User: The target is a bacterial protein, "Cytochrome c, mono- and diheme variants".

Target sequence: MKTLKRACTAAGLFTLAAGLALPLAGRAQERDPDDLIQRGRYLAQVASCNDCHTPGYFMSGGQVPETLWLTGDNFGWRGPWGTTYGSNLRLYLQNLSEEEWIRDARTLRRRPPMPWFNLNIMEEDDLRALYHYIRSLGEPGEPAPAYVPPDQEPATAYARFPSPPPGE

Starting nanobody, numbered sequentially along the chain: QVQLAESGGGLVQPGGSLRLSCSASGGTSGIFEMGWYRQAPGKQRELVASIFVYSPDTTNYADSVKGRFTISRDNVEKRVYLEMNNLKPEDTAVYYCNALTYYKAYWGQGTQVTVSS

In silico complex, binder last:
Amino acid sequence: MKTLKRACTAAGLFTLAAGLALPLAGRAQERDPDDLIQRGRYLAQVASCNDCHTPGYFMSGGQVPETLWLTGDNFGWRGPWGTTYGSNLRLYLQNLSEEEWIRDARTLRRRPPMPWFNLNIMEEDDLRALYHYIRSLGEPGEPAPAYVPPDQEPATAYARFPSPPPGE
Amino acid sequence: QVQLAESGGGLVQPGGSLRLSCSASGGTSGIFEMGWYRQAPGKQRELVASIFVYSPDTTNYADSVKGRFTISRDNVEKRVYLEMNNLKPEDTAVYYCNALTYYKAYWGQGTQVTVSS
């Protein structure tokens, strides 16, 4: 009586597993649109875009639905420069290419209180993320009110910047 | 205190040209924008042109003057020019130099520009 041992298993374990690696790791390198949108949403908040470009954002402690984000505000910012308004960023970016936006962001100047100098130094990848996020938002709505020069009174509510110290 | 010194106004025929100049002196710290406003009789003062002193390329123009007027500044800064070409009777006004800070707007005494045949 001879017992047959099976001894044919070593070659069968060299499986074709080399071809089954799913390329999920490549998504971040290919700039997944969802990653840009998530980054852009974060930046719109921490870079304070909502503070002036979203109606009621500042006074509500940020409790404004995203459906209203970045649509501009008719609440004015008044000082010696006149009265300025947070523009409708959805409308502003609607007609710009990504590269036009990056160029504008790098070089623009604005009247107070828009912190243009911070936008000028924002990293290019972050500017791309803001662009895609803002373009992903819904209907732009209407333009914010136009700039009002210093010697005219705005028709809207506004915050007034302080006077010089007493004795000047 | 900022003092603004204006020059270059006068009488000119339609289609003519003028060059206005304005220099700021004194405590000019904090000026971020300079420009020109004008006021015709019975009208509100209106912005004509402005330029940011920290940005080499940021200018603003009233629609009525685009393509005809050019604002510029020299390398010494705190001095601005308004080149006015193809002047029209509706450009007749007192022109005021203006300088803006976060705390105060400064105005020149005004210079008369009269465009008349």

All structures and binding effects here are predicted rather than measured.

The first step is Tyr102→Asp in the binder's CDR3. Does it gain or lose affinity?

Reply: The starting design has no reliable pose, so the contacts of Tyr102 are unknown. The variant loses predicted affinity. Its pose is also uncertain, which leaves the loss unexplained. The starting design remains the parent, the best design so far and the one each step builds on.

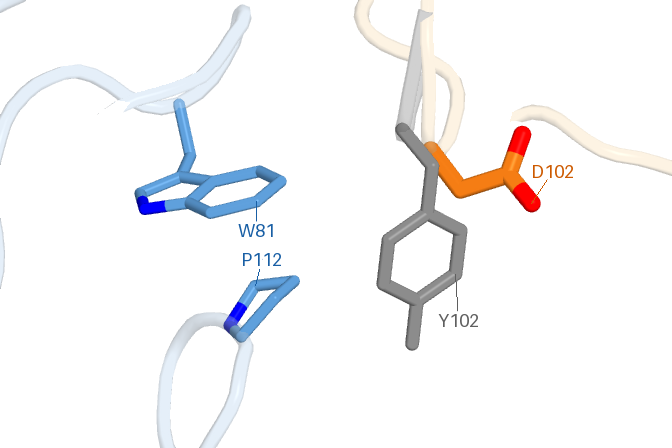
Tyr102→Asp with target Trp81 and Pro112, showing the old side chain in gray, the new one in orange and target residues in blue. In every panel, a dashed line is a polar contact in that particular model; the text follows the consensus of the predictions, so the two can differ.

User: Is Thr58→Ile in CDR2 expected to increase affinity?

Reply: Thr58 has no established partner, and a decrease is expected. Isoleucine keeps the branching and drops the hydroxyl, but without a dependable pose it is unclear why that matters.

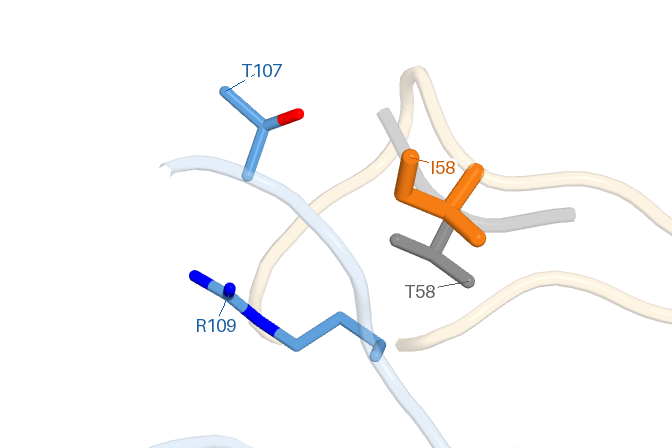
Thr58→Ile with target Thr107 and Arg109.

User: Is Phe52→Ile and Tyr54→Phe in CDR2, plus Tyr103→Arg in CDR3, better, worse or a tie?

Reply: None of the old residues can be placed against the target. The prediction is worse. The variant has no settled pose either, and no single replacement can be blamed.

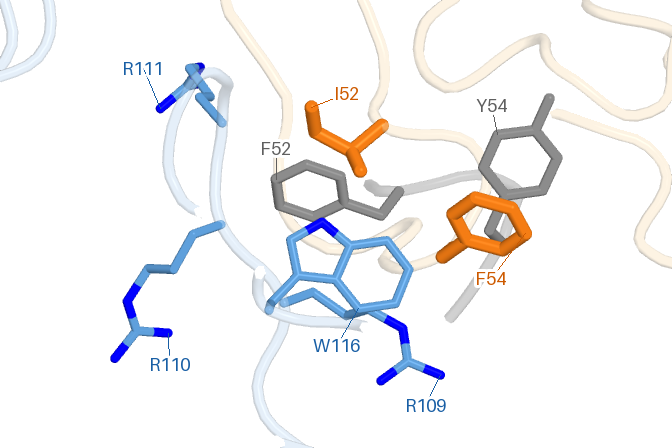
Phe52→Ile and Tyr54→Phe with target Arg109, Arg110, Arg111 and Trp116.

User: Does Phe32→Tyr in CDR1, with Phe52→Trp and Thr58→Leu in CDR2, gain or lose affinity?

Reply: The original contacts are again unknown, and the variant loses modelled affinity. All three side chains grow, yet no clear binding mode emerges.

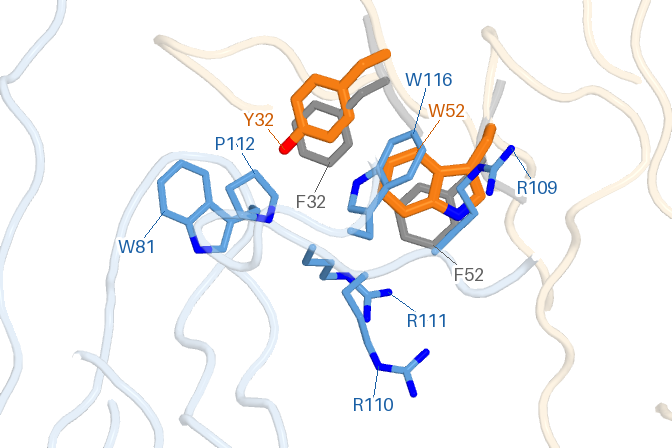
Phe52→Trp and Phe32→Tyr with target Trp81, Arg109 to Pro112, and Trp116.

User: Should Phe32→Met alone raise affinity?

Reply: What Phe32 touches is unresolved, but affinity is expected to fall. Trading its ring for a flexible chain leaves the pose just as doubtful.

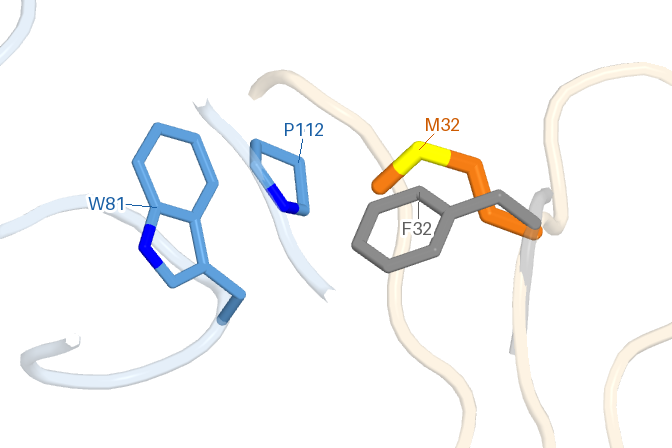
Phe32→Met with target Trp81 and Pro112.

User: Tag Glu33→Gly in CDR1, with Tyr102→Trp and Tyr103→Phe in CDR3: better, worse or tie.

Reply: These positions have no trustworthy contacts in the parent. The computed result is worse. A charge disappears while two rings change, and there is no firm pose to help separate their effects.

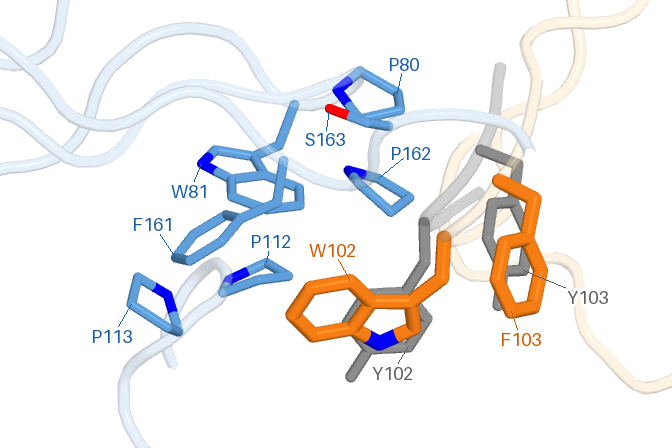
Tyr102→Trp and Tyr103→Phe with target Pro80, Trp81, Pro112, Phe161 and Pro162.

User: Does Phe32→Tyr by itself gain or lose affinity?

Reply: Phe32 still has no known partner. The variant loses predicted affinity, although only a hydroxyl is added, and its uncertain pose offers no reason. The starting design is still the parent.

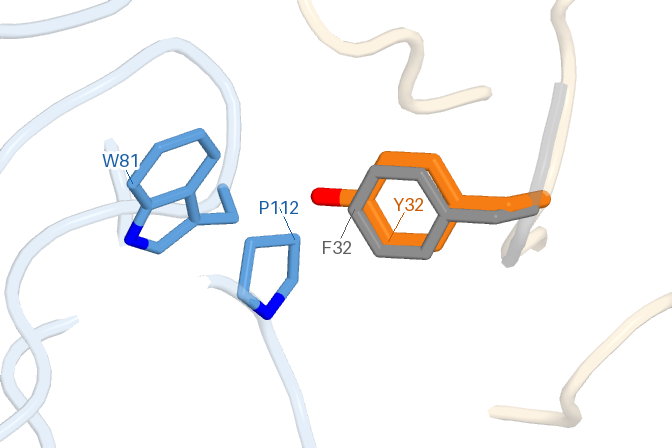
Phe32→Tyr with target Trp81 and Pro112.

User: Is Ser55→Arg in CDR2 expected to increase affinity?

Reply: Ser55 cannot be placed on the target, but yes, an increase is expected, and this variant becomes the parent. A credible pose appears, in which Arg55 makes a backbone hydrogen bond with Arg109 in a target loop. That may help anchor CDR2, though a backbone bond does not by itself explain the preference for arginine.

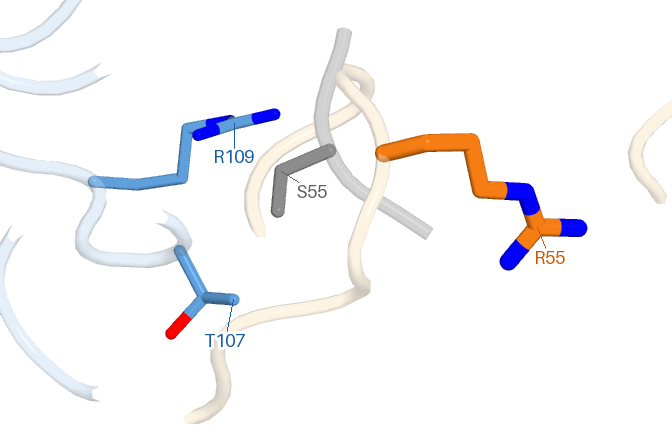
Ser55→Arg with target Thr107 and Arg109.

User: Is Tyr102→Arg better than this parent, worse or tied?

Reply: Tyr102 rests against target Pro112. The variant is predicted to be far worse, and it no longer has a reliable pose. An aromatic face probably suits the proline ring better than a flexible, charged chain does. The parent stays.

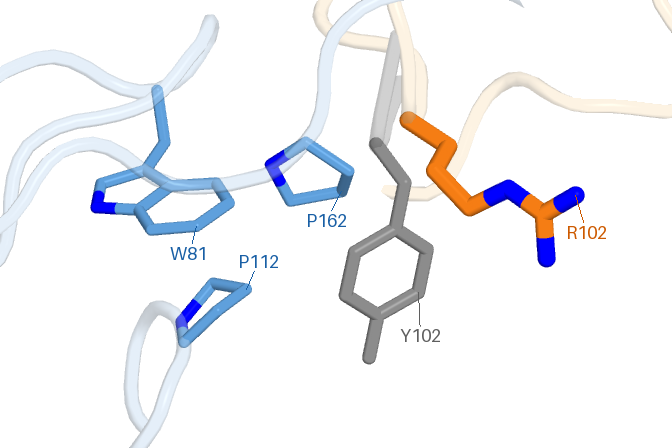
Tyr102→Arg with target Trp81, Pro112 and Pro162.

User: Does Tyr54→Asp in CDR2, with Tyr103→Trp and Lys104→Ser in CDR3, gain or lose affinity?

Reply: Tyr54 lies against target Arg109 and Trp116, Tyr103 against target Pro164, and Lys104 only grazes target Pro80. The variant gains a great deal of predicted affinity, and all three replacements are carried forward.

Asp54 stays against target Arg109 and adds a salt bridge to it. Trp103 brushes target Pro80 and Pro162, and Ser104 brushes Pro80. Elsewhere, Arg55 loses its backbone bond to target Arg109, and binder Phe52 and Pro56 stop packing against target Arg111 and Thr107, respectively. Pairing an acid with the target's run of arginines is a plausible source of the gain, but this step does not isolate it.

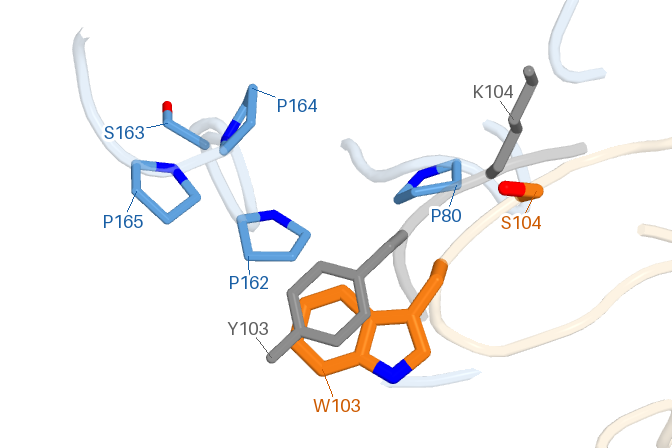
Tyr103→Trp and Lys104→Ser with target Pro80 and Pro162 to Pro165.

User: Should Arg55→Ser in CDR2, with Thr101→Tyr and Tyr102→Phe in CDR3, increase affinity?

Reply: Arg55 now hydrogen-bonds to the side chain and backbone of target Thr107, in a helix, and lies along both Thr107 and Arg109. Thr101 skims target Pro80, and Tyr102 sits on target Pro112. A large decrease is expected, so the parent stays. The pose becomes unreliable. Losing the arginine is a likely contributor, given its earlier benefit over serine, but the CDR3 replacements may also cost something.

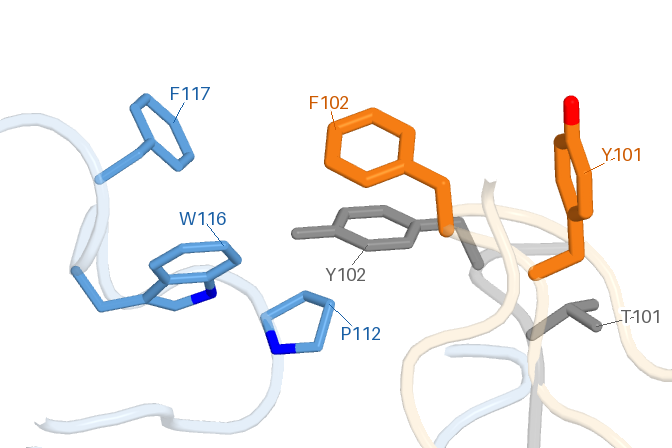
Tyr102→Phe and Thr101→Tyr with target Pro112, Trp116 and Phe117.

User: Tag Phe32→Asp in CDR1, with Thr101→Gly and Tyr102→Trp in CDR3: better, worse or tie.

Reply: Phe32 leans on target Arg111 and Pro112, Thr101 just reaches target Pro80, and Tyr102 covers Pro112. The prediction is better, and this becomes the parent.

Trp102 keeps target Pro112 and extends to Trp81, Phe161 and Pro162. Asp32 only grazes target Arg109, and Gly101 lightly touches target Pro80 and Trp81. Binder Phe52 regains target Arg111, framework Gln44 meets target Gln152, and Arg55 hydrogen-bonds to target Asn120, while Ala105 leaves target Pro150.

The larger ring probably helps by spanning nonpolar residues from separate target loops. It cannot take sole credit, however, and the same replacement is part of an earlier losing combination.

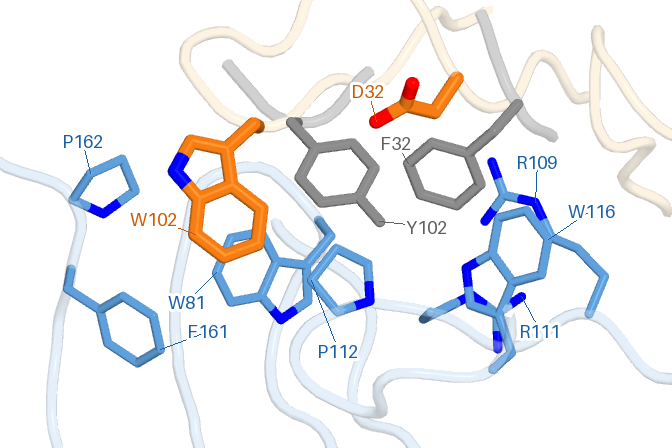
Tyr102→Trp and Phe32→Asp with target Trp81, Arg109, Arg111, Pro112, Phe161 and Pro162.

User: Does Asp32→Leu with Asp54→Thr and Ala105→Pro, one in each CDR, gain or lose affinity?

Reply: Asp32 is in slight contact with target Arg109, Asp54 forms the salt bridge to it, and Ala105 rests on target Pro80. The variant loses heavily in predicted affinity and is dropped.

Leu32 packs against target Pro112 and Pro105 against target Pro150, while Thr54 offers Arg109 only a hydrogen bond. Arg55 loses its bonds to target Asn120 and the Thr107 backbone, and trades its packing on Arg109 for a backbone bond. Binder Pro56 returns to Thr107. The new contacts apparently cannot make up for the missing acids and the disturbed Arg55.

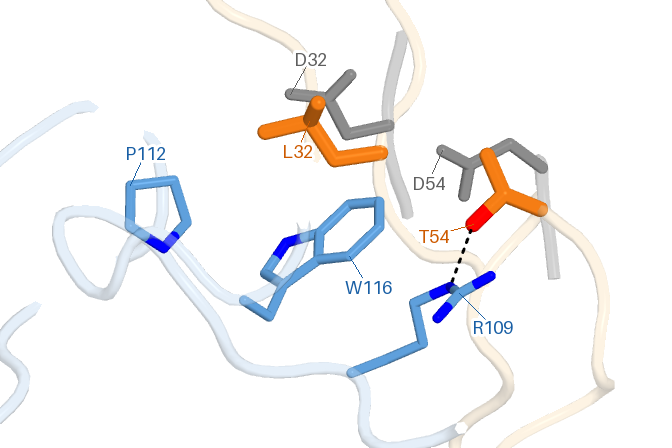
Asp54→Thr and Asp32→Leu with target Arg109, Pro112 and Trp116.

User: Are Phe52→Val and Asp54→Phe in CDR2, with Leu100→Gln in CDR3, expected to increase affinity?

Reply: Phe52 lies across target Arg109, Arg110 and Arg111, Asp54 pairs with Arg109, and Leu100 sits against target Trp81 and Pro150. A large decrease is expected, and no dependable pose remains. Aromatic rings stack well with arginines, so losing that ring along with the salt bridge and a nonpolar contact probably removes too much support.

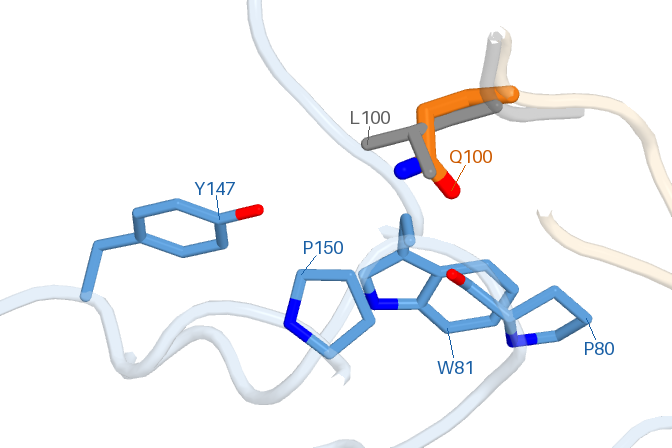
Leu100→Gln, with the variant laid onto the parent's pose, beside target Pro80, Trp81, Tyr147 and Pro150.

User: Is Phe52→Val with Leu100→Arg and Trp103→Phe better, worse or a tie?

Reply: Phe52 and Leu100 have those same contacts, and Trp103 now packs against target Pro162. The modelled result is far worse, again without a settled pose. Both of these large losses include Val52, which makes it a suspect, but it is never tried alone.

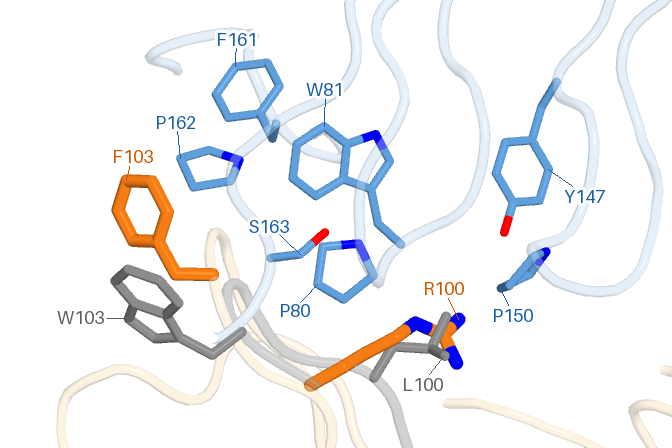
Leu100→Arg and Trp103→Phe with target Trp81, Tyr147, Pro150, Phe161 and Pro162.

User: Does Trp103→Ala alone gain or lose affinity?

Reply: The tryptophan ring rests on target Pro162. The variant loses predicted affinity, so Trp103 stays. Ala103 makes only glancing contact with target Pro80, which suggests that a methyl group is too small to replace the ring against the proline.

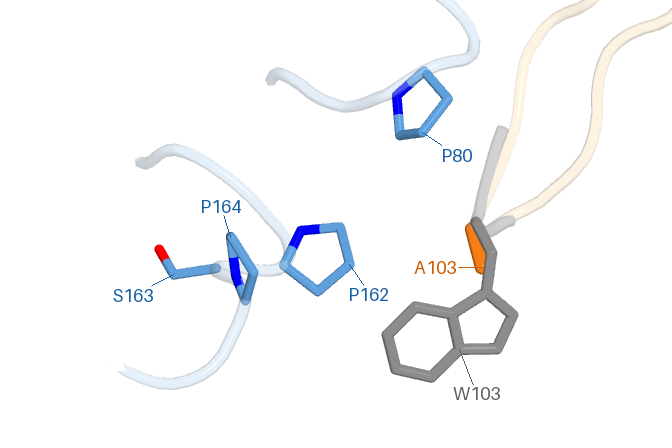
Trp103→Ala with target Pro80, Pro162, Ser163 and Pro164.

User: Should Leu100→Gln alone increase affinity?

Reply: Leu100 contacts target Trp81 and Pro150, and a decrease is expected. Gln100 still packs against Trp81 and hydrogen-bonds to its backbone and to target Tyr147, while binder Arg45 gains packing on target Asp151. The Pro150 contact is gone, though, and the new bonds may not repay the cost of stripping water from an amide. Leucine stays.

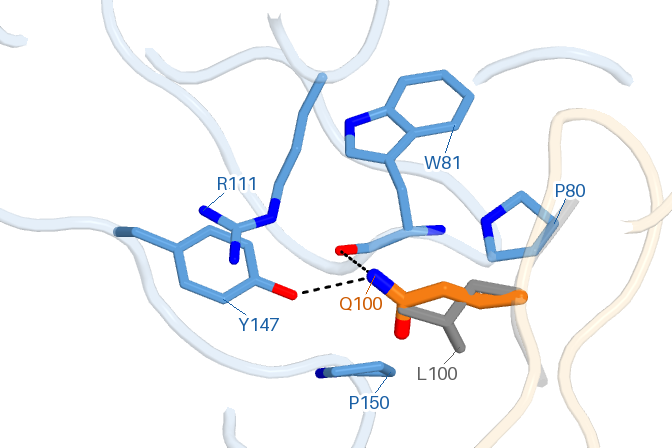
Leu100→Gln with target Pro80, Trp81, Arg111, Tyr147 and Pro150.

User: Tag Ser50→Asp in CDR2, with Asn98→Thr and Ser104→Thr in CDR3: better, worse or tie.

Reply: The old residues lightly touch target Arg111, Pro150 and Pro80, respectively. The prediction is far worse, and the parent stays.

Asp50 forms a salt bridge with target Arg111, Thr98 has no lasting contact, and Thr104 still grazes Pro80. Binder Gln44 loses target Gln152. These contacts do not readily explain so large a loss. In the parent, binder Glu33 already pairs with Arg111, so another acid may crowd like charges together, but the threonines could also be responsible.

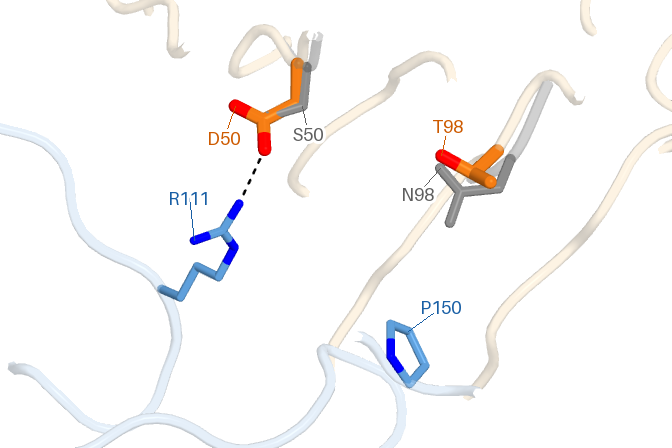
Ser50→Asp and Asn98→Thr with target Arg111 and Pro150.

User: Which design is best overall?

Reply: The current parent, which carries Phe32→Asp, Tyr54→Asp, Ser55→Arg, Thr101→Gly, Tyr102→Trp, Tyr103→Trp and Lys104→Ser. It is predicted to bind far better than the start, with moderate confidence in the modelled interface.

Its sequence: QVQLAESGGGLVQPGGSLRLSCSASGGTSGIDEMGWYRQAPGKQRELVASIFVDRPDTTNYADSVKGRFTISRDNVEKRVYLEMNNLKPEDTAVYYCNALGWWSAYWGQGTQVTVSS

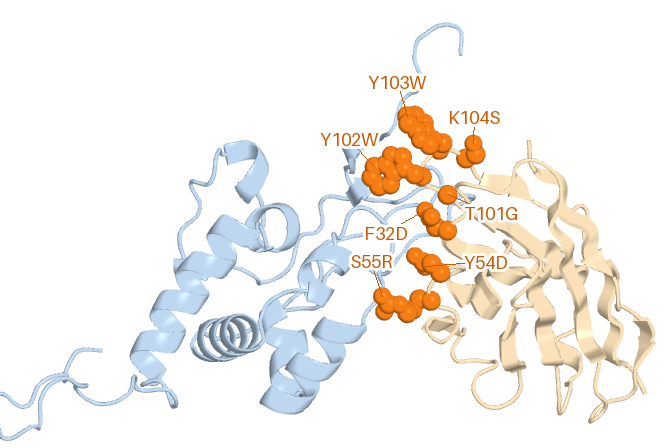
The whole final complex, with the target pale blue, the binder pale orange and side chains that differ from the start as orange spheres.

User: What does this target want from a binder?

Reply: Around the target's Arg109 to Arg111 loop, the predictions favor well-placed acids and an aromatic ring: binder Asp54 pairs with Arg109, binder Glu33 with Arg111, and binder Phe52 lies across the arginines. Position 55 prefers arginine to serine, probably because a long hydrogen-bond donor can reach target Thr107 and Asn120. It is the only replacement that improves the prediction when tried alone.

Against the target's prolines and aromatic residues, they favor nonpolar bulk in CDR3: leucine at 100 for Trp81 and Pro150, tryptophan at 102 for Trp81, Pro112, Phe161 and Pro162, and tryptophan at 103 for Pro162. The framework also makes contacts, all untested: Tyr37 meets target Pro149, Gln44 meets target Gln152, and Arg45 and Trp107 meet target Asp151, the arginine through a salt bridge.

The predictions disfavor a charge at 102, glutamine at 100, alanine at 103, and combinations that remove Phe52, Asp54 or Arg55. An added hydrogen bond or salt bridge is not enough reason to keep a replacement, since the variants with Gln100 and Asp50 make such bonds and still lose predicted affinity.